Scientist: The target is isoprenyl transferase from Wolinella succinogenes: MRELNELKHLAIIMDGNGRWAQERGKQRVRGHEKGAETIREITMFCSKSDISFLTLYAFSTENWKRPKTEVDFLMRLLSDYLKKEAEVYLKNNIRFKAIGDLSRFSSRLLDEIETLTQKSASCSGLTQVLALNYGSKDEIIRATQKMIEAGVEVSEENLSRFLDTAFAPDVDMLVRTGGDYRLSNYLLWQSSYAELFFTPTLWPDFTAGELAIQIEEFKRRKRRFGGI

The starting nanobody, numbered sequentially along its chain, is: QWQLVESGGGLVQAGGSLRLSCTASGFTLSNFVSAWYRQTAGNEREWVAFIVNEDSILYAKSVKGRFTISRDNAKNTVYLQMNSLKPEDTAVYYCATWKLKGGGVLRLYYWGQGTPVTVSS

Predicted starting complex, target first:
């Protein structure tokens, strides 16, 4: 009973952690902690659904500009997340992948990323993709260089094969929390036909219930535009 | 006072059927998103089905084709019809509802007490 408008690849821009904390009189880092809990809820929702790929904008190239103490906290939070969540991924048959320019991270963090990637490689359920030190323009430049070095014909198909996301289909649905209406250099190539959803909900407040409503609207849009 | 009360759980043999009910008092379910969750021993609660309205229903892939969520607005009750039950469906089943917060945000909020379902082989 598969529908023509099947949702295979969901991408999310997780905005609003800092504002969530500020609204509550807390330091921004407390919003990042709460946002990590939201990642777990949404990942589990997707893993039990028919969605095949969940890509999360976890750390952009612009995030290095934040105060050093916040950047250091985010690196520690990522490390803790990778270690803590490994058993959850395996138990729930979730494959982990990272995309972006990972060369800026410490060797210890790179080892943790690789360990989770290898441990989860045989999982056949949801693939959760974390975009880390990611920017779409940088990705396109890197893919173009690889295509030139490989000597292949320039085409949409060949460029897509050299993107960080070559293992996944293009994005079907992109959600941004936090009230802004822009893509912020996220998956520009892969989202060219994506249905875009923007919500004022701050990421720590986002829920499986709200996502379920957005998925139903996605299906309604695809029925309307995908056929008679 | 606002409440959800689940009923209909019990012991059933594999291949059998059960119908769970969740009746709201103090508020009108048709104004809310309703869901069934379940929890097995040693695990976090997992979603089973959502009903946003009659035309907007989602199922977890493990129950799709076997379970049906529905709502009877006259009885202020949401149902989960569970067919072709398997031992792995053994869990405590919880009803939950979400109320829209301004701007389309879903918050919360009412959980039932849970109704146990045991599926024997």
């Amino acid at each position: 009973m598969r529908e023509l408008n099947e949702l295979k690849h969901l991408a999310i821009i997780m905005d609003g952690n800092g504002r969530w904390a500020q609204e509550r009189g807390k330091q921004r880092v407390r919003g990042h902690e709460k946002g990590a809990e939201t990642i777990r809820e949404i990942t589990m929702f997707c893993s039990k659904s028919d969605i095949s790929f969940l890509t999360l904008y976890a750390f952009s190239t612009e995030n290095w500009k934040r105060p050093k103490t916040e950047v250091d906290f985010l690196m520690r939070l990522l490390s803790d997340y990778l270690k803590k969540e490994a058993e959850v991924y395996l138990k729930n048959n979730i494959r982990f992948k990272a995309i972006g320019d990972l060369s800026r991270f410490s060797s210890r963090l790179l080892d943790e990323i690789e360990t989770l990637t290898q441990k989860s490689a045989s999982c056949s359920g949801l693939t959760q993709v974390l975009a880390l030190n990611y920017g779409s323009k940088d990705e396109i430049i890197r893919a173009t260089q690889k295509m030139i070095e490989a000597g292949v014909e320039v085409s949409e198909e060949n460029l897509s094969r050299f993107l960080d996301t070559a293992f996944a289909p293009d994005v079907d649905m992109l959600v941004r929390t936090g009230g802004d209406y822009r893509l912020s250099n996220y998956l520009l190539w892969q989202s060219s036909y994506a249905e875009l959803f923007f919500t004022p909900t701050l990421w720590p407040d986002f829920t499986a219930g709200e996502l379920a409503i957005q998925i139903e609207e996605f299906k309604r849009r695809k029925r309307r535009f995908g056929g008679i | 006072q606002w409440q959800l009360v689940e009923s209909g759980g019990g012991l059933v043999q594999a291949g059998g059927s059960l119908r769970l009910s969740c009746t709201a008092s103090g508020f009108t379910l048709s104004n809310f998103v309703s869901a069934w969750y379940r929890q097995t021993a040693g695990n976090e609660r997992e979603w089973v089905a959502f009903i946003v309205n009659e035309d907007s229903i989602l199922y977890a892939k493990s129950v799709k084709g076997r379970f049906t969520i529905s709502r009877d607005n006259a009885k202020n009750t949401v149902y989960l019809q569970m067919n072709s039950l398997k031992p792995e469906d053994t869990a405590v089943y919880y009803c939950a509802t979400w109320k829209l917060k301004g701007g389309g945000v879903l918050r919360l909020y009412y959980w039932g007490q849970g109704t146990p379902v045991t599926v024997s082989s």

Colleague: All structures and outcomes here are computed predictions, unconfirmed by experiment.

Scientist: What does D55R/L106W/R107Y do to the binder?

Colleague: D55 in CDR2 grazes target E216. In CDR3, L106 grazes target T207 and E210, and R107 hydrogen-bonds to the backbone of target D205. Predicted binding is reduced. No reliable pose emerges, so the cause is unclear, and the starting nanobody remains the template.

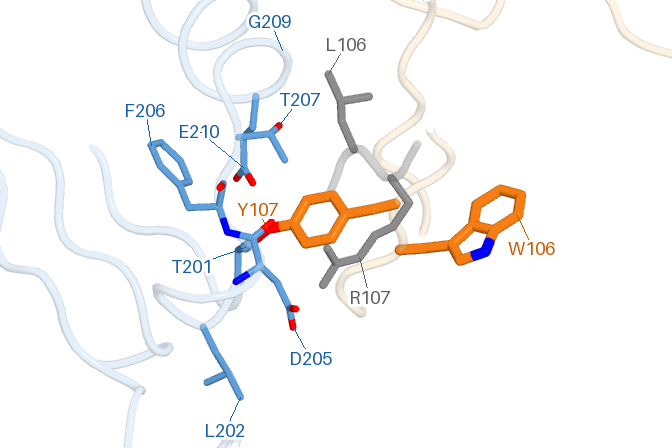
R107Y and L106W near target D205, T207 and E210, with old side chains gray, new ones orange and target residues blue. The close-ups each come from a single predicted structure, whose polar contacts are dashed; a bond that most other predictions lack is treated as absent in the text.

Scientist: And F50W/L58F?

Colleague: F50 rests against target F45, A208, G209 and A212, and L58 against target A212, I215 and E216. This design is predicted to bind worse, with an uncertain placement. Both replacements add bulk, which this helical surface may not accommodate.

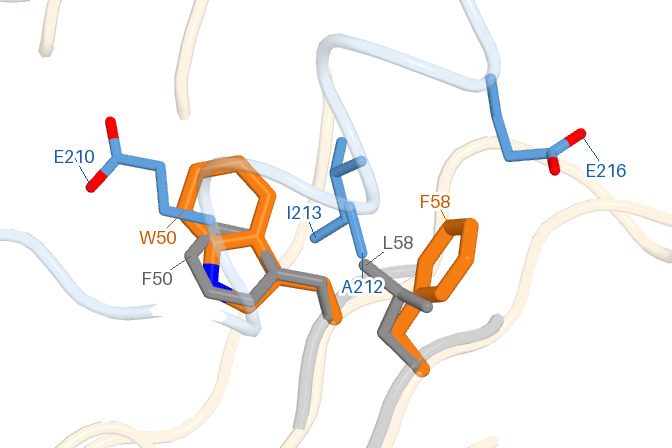
L58F and F50W near target A212, I213 and E216, with the old binder overlaid on the new pose.

Scientist: What about S56Y/L58Q/R107K?

Colleague: S56 lies against target E216, L58 covers target A212, I215 and E216, and R107 bonds to target D205. Predicted binding is reduced, and the new contacts cannot be trusted. Polar glutamine may suit leucine's largely nonpolar patch poorly, though any of the three could be responsible.

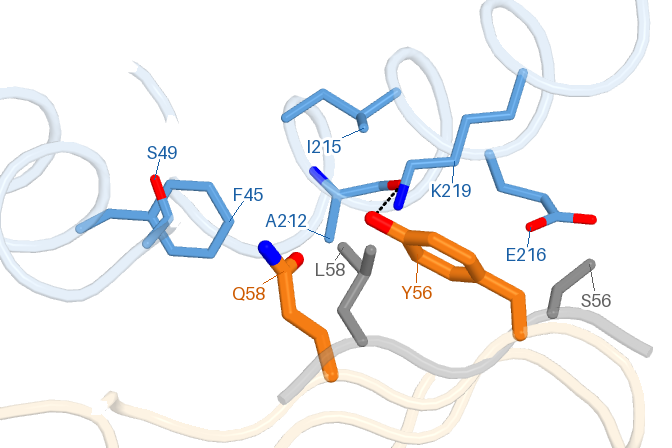
S56Y and L58Q with target A212, I215, E216 and K219.

Scientist: How does D55E/S56H/L106D fare?

Colleague: D55 and S56 sit by target E216, while L106 brushes target T207 and E210. The result is a predicted loss, without a dependable pose. Aspartate near target E210 might be repelled, but that is conjecture.

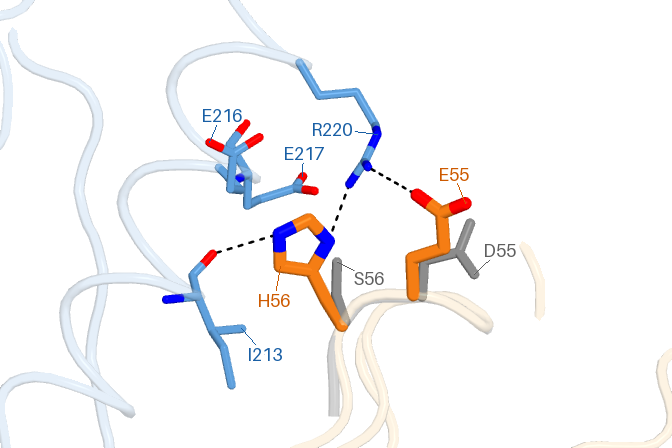
S56H and D55E near target E216, E217 and R220, with the old binder overlaid on the new pose.

Scientist: What happens with I57T/G102P?

Colleague: I57 in CDR2 only skims target E216, and G102 in CDR3 has no lasting target contact. Predicted binding is greatly improved, and this becomes the template. T57 skims target E216 and K219, and P102 still makes no steady contact, so contacts do not explain the gain. Proline may stiffen the loop, or threonine suit an exposed site, but neither is tested alone.

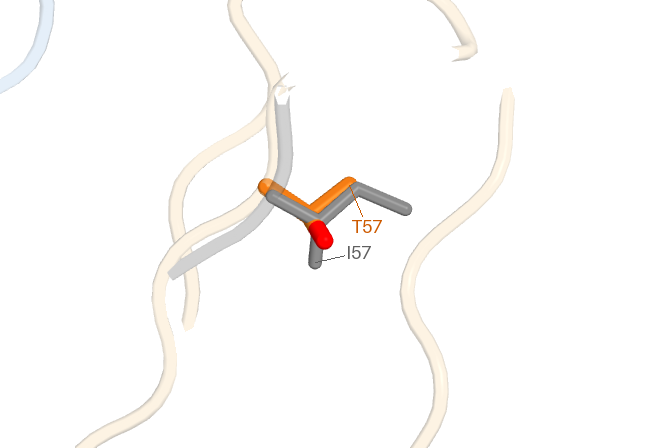
I57T, with no target residue close enough to draw.

Scientist: And V105S/R107Q?

Colleague: V105 lightly touches target T201 and E210. R107 now forms a salt bridge with target D205, although it is near the like-charged target R24. The design is predicted to bind worse. The backbones of binder S105 and G103 bond to target T201, and binder S56 bonds to target R220, but Q107 loses contact. The salt bridge may outweigh these new hydrogen bonds.

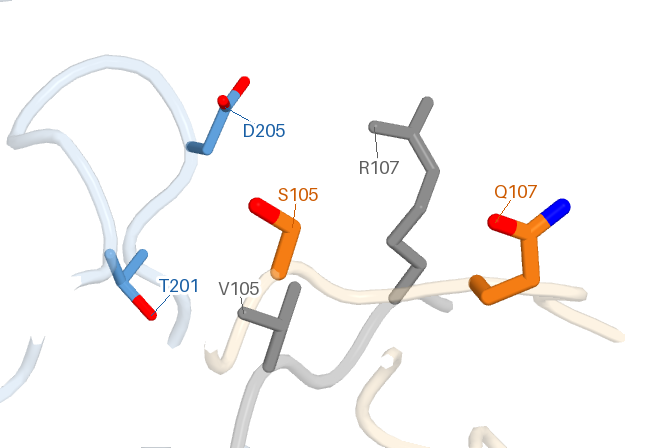
R107Q and V105S with target T201 and D205, the old binder overlaid on the new pose.

Scientist: What does V52I/S56N/R107H give?

Colleague: V52 leans on target I213, S56 on target E216, and R107 pairs with target D205. There is a large predicted loss, and no credible pose. Histidine is shorter than arginine and mostly neutral, so it probably cannot keep the salt bridge, though the CDR2 replacements may also contribute.

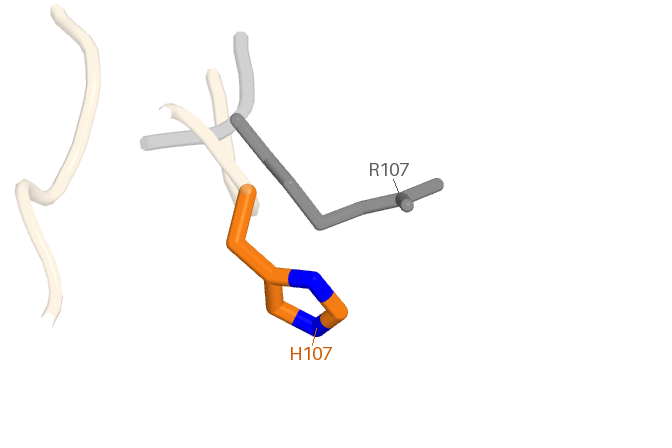
R107H, with the old binder overlaid on the new pose and no target residue near enough to draw.

Scientist: How about F50H/L58N/V105N?

Colleague: F50 and L58 cover the target patch around F45, A212 and I215, while V105 grazes target T201 and E210. Predicted binding is sharply reduced, leaving the placement unresolved. Polar side chains plausibly make poor partners for that hydrophobic patch.

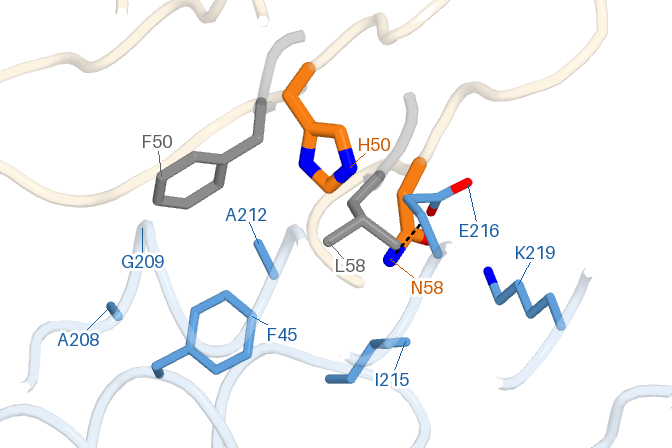
F50H and L58N with target F45, A208, G209, A212 and I215.

Scientist: And W98Y/V105T/L106V, all in CDR3?

Colleague: W98 lies on target T207 and G209, V105 grazes target T201 and E210, and L106 has no persistent contact in this template. Predicted binding is improved, and all three carry forward. Y98 keeps tryptophan's contacts, and T105 hydrogen-bonds to target T201. V106 bonds through its backbone to target T207 and nestles against target G209, E210 and I213. Smaller side chains at 98 and 106 may let the loop settle closer, though the credit belongs to the set.

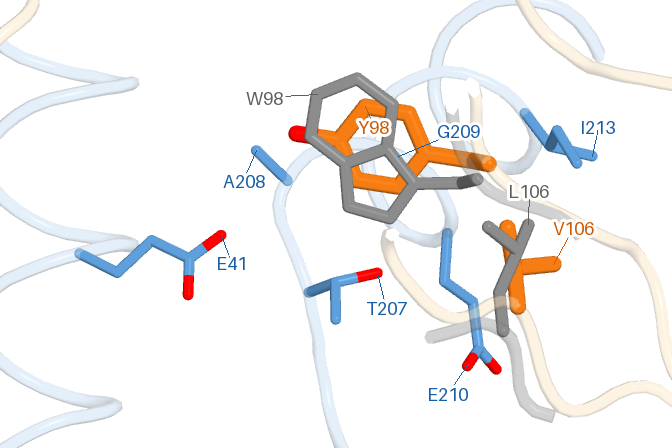
L106V and W98Y with target T207, G209, E210 and I213.

Scientist: What about V52T/S56G?

Colleague: V52 contacts target I213, and S56 now hydrogen-bonds to target E216. This design is predicted to bind better and becomes the template. T52 stays on target I213, while G56 hardly reaches target E216. Binder E54 gains a salt bridge with target R220, and binder T57 a backbone hydrogen bond to target K219. Glycine's flexibility may let CDR2 adjust to reach them.

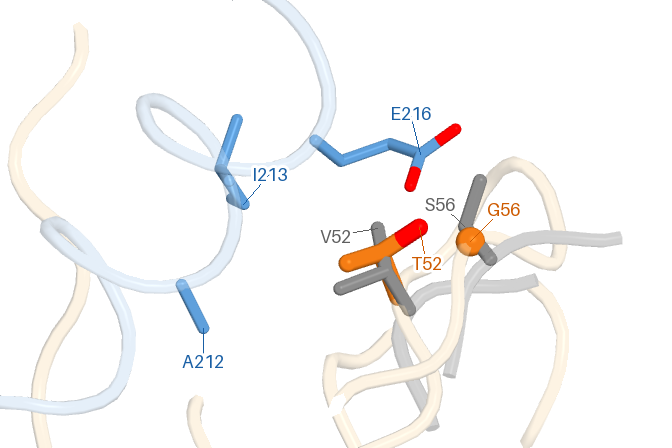
V52T and S56G with target A212, I213 and E216.

Scientist: How does E54S/L100R compare?

Colleague: E54 pairs with target R220, and L100 rests on target I213. Predicted binding is essentially unchanged, so the template stays. Binder S54, T52 and the G56 backbone hydrogen-bond to target E216, while R100 only brushes target I213 and CDR3 loses contacts at target T201, D205 and G209. The new bonds may offset those losses and the missing salt bridge.

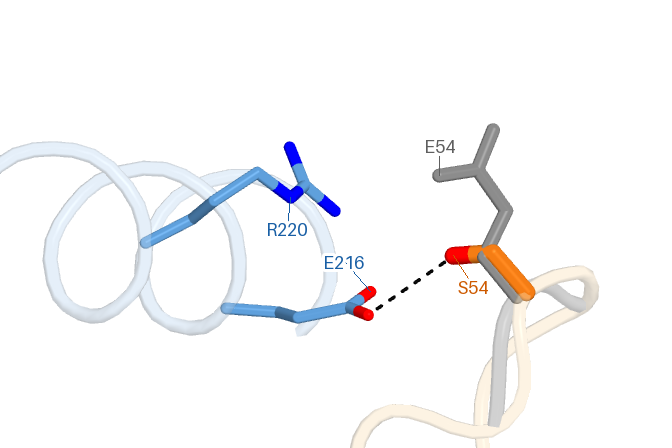
E54S with target E216 and R220.

Scientist: And T52P/G103N?

Colleague: T52 sits on target I213, and G103 skims target P200. The design is predicted to bind far worse. P52 touches target A212 and I213, and N103 still skims target P200. Despite some added contacts, binder E54 loses its bridge to target R220, T105 its bond to target T201, and R107 its packing against target D205. Proline may distort CDR2, or CDR3 may need glycine's freedom.

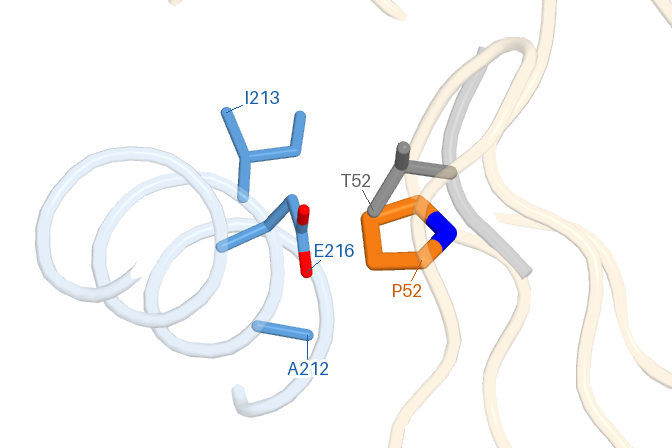
T52P with target A212, I213 and E216.

Scientist: What does E54D/Y98Q do?

Colleague: E54 bridges to target R220, and Y98 covers target T207 and G209. Predicted binding is about the same, and the template is kept. D54 preserves the bridge, while Q98 hydrogen-bonds to target T207 and the G209 backbone. Binder R107 gains a salt bridge with target E41, but binder K61, T105 and V106 lose hydrogen bonds. Position 98 apparently does not require an aromatic ring.

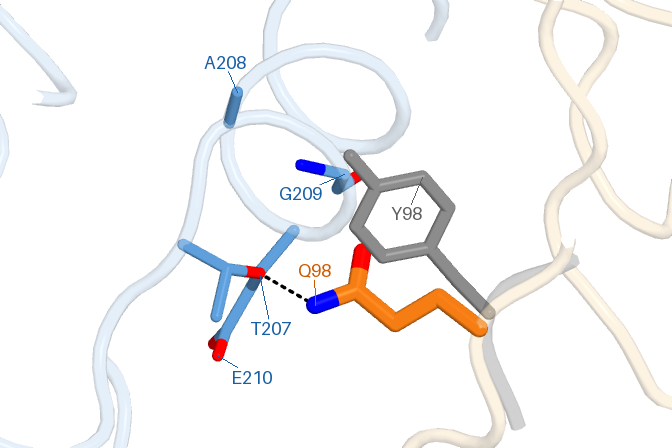
Y98Q with target T207, A208, G209 and E210.

Scientist: And G103W/R107E/L108T?

Colleague: G103 grazes target P200, R107 pairs with target D205, and L108 grazes target T207. This is a predicted loss. W103 remains marginal, E107 and T108 make no steady contact, and binder T57, T105 and V106 lose hydrogen bonds. Repulsion between E107 and target D205 is a plausible contributor.

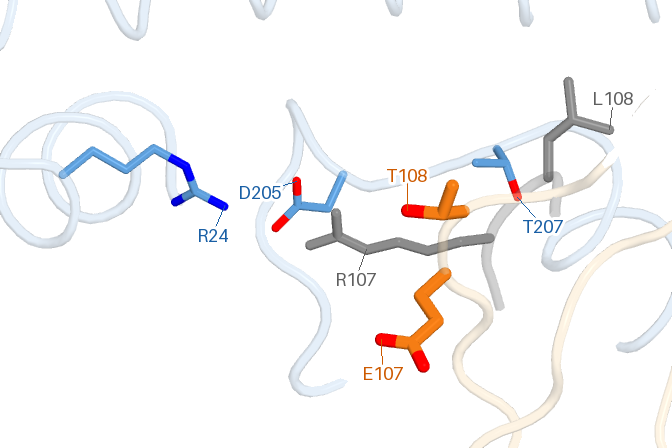
R107E and L108T with target R24, D205 and T207.

Scientist: Which design is best overall?

Colleague: The template carrying V52T/S56G/I57T/W98Y/G102P/V105T/L106V, predicted to bind far better than the start, with a confidently modelled interface: QWQLVESGGGLVQAGGSLRLSCTASGFTLSNFVSAWYRQTAGNEREWVAFITNEDGTLYAKSVKGRFTISRDNAKNTVYLQMNSLKPEDTAVYYCATYKLKPGGTVRLYYWGQGTPVTVSS

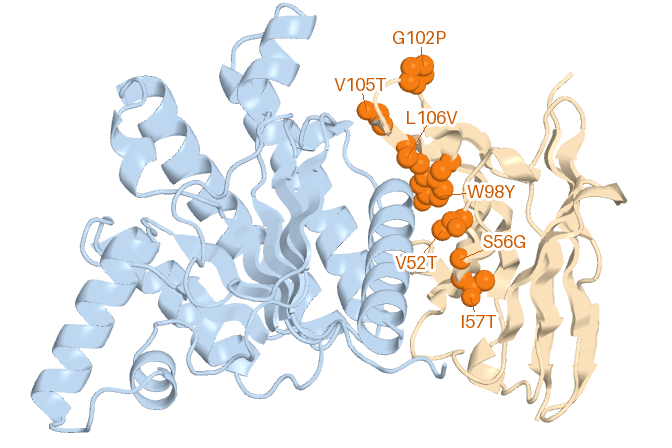
The final complex, with the target pale blue, the binder pale orange and side chains that differ from the start as orange spheres.

Scientist: What does this target want from a binder?

Colleague: The predictions favor a hydrophobic center, with binder F50 and L58 over target F45, A208, A212 and I215, and binder V33, T52, L100 and V106 around target I213. The framework, never varied, adds W47 on target F45 and salt bridges from E44, E46 and K64 to target R40, K48 and D50, respectively.

Around that center, they favor arginine at binder 107 for target D205, threonine at 105 for target T201, and tyrosine or glutamine at 98 for target T207. An acid at binder 54 reaches target R220 but appears replaceable. T57 with P102, and T52 with G56, are favored as pairs, perhaps for loop shape.

They disfavor bulkier or polar residues at binder 50 and 58, P52 together with N103, and every tested replacement of R107, even lysine. Each comes alongside other replacements, so these single-position lessons remain inferences.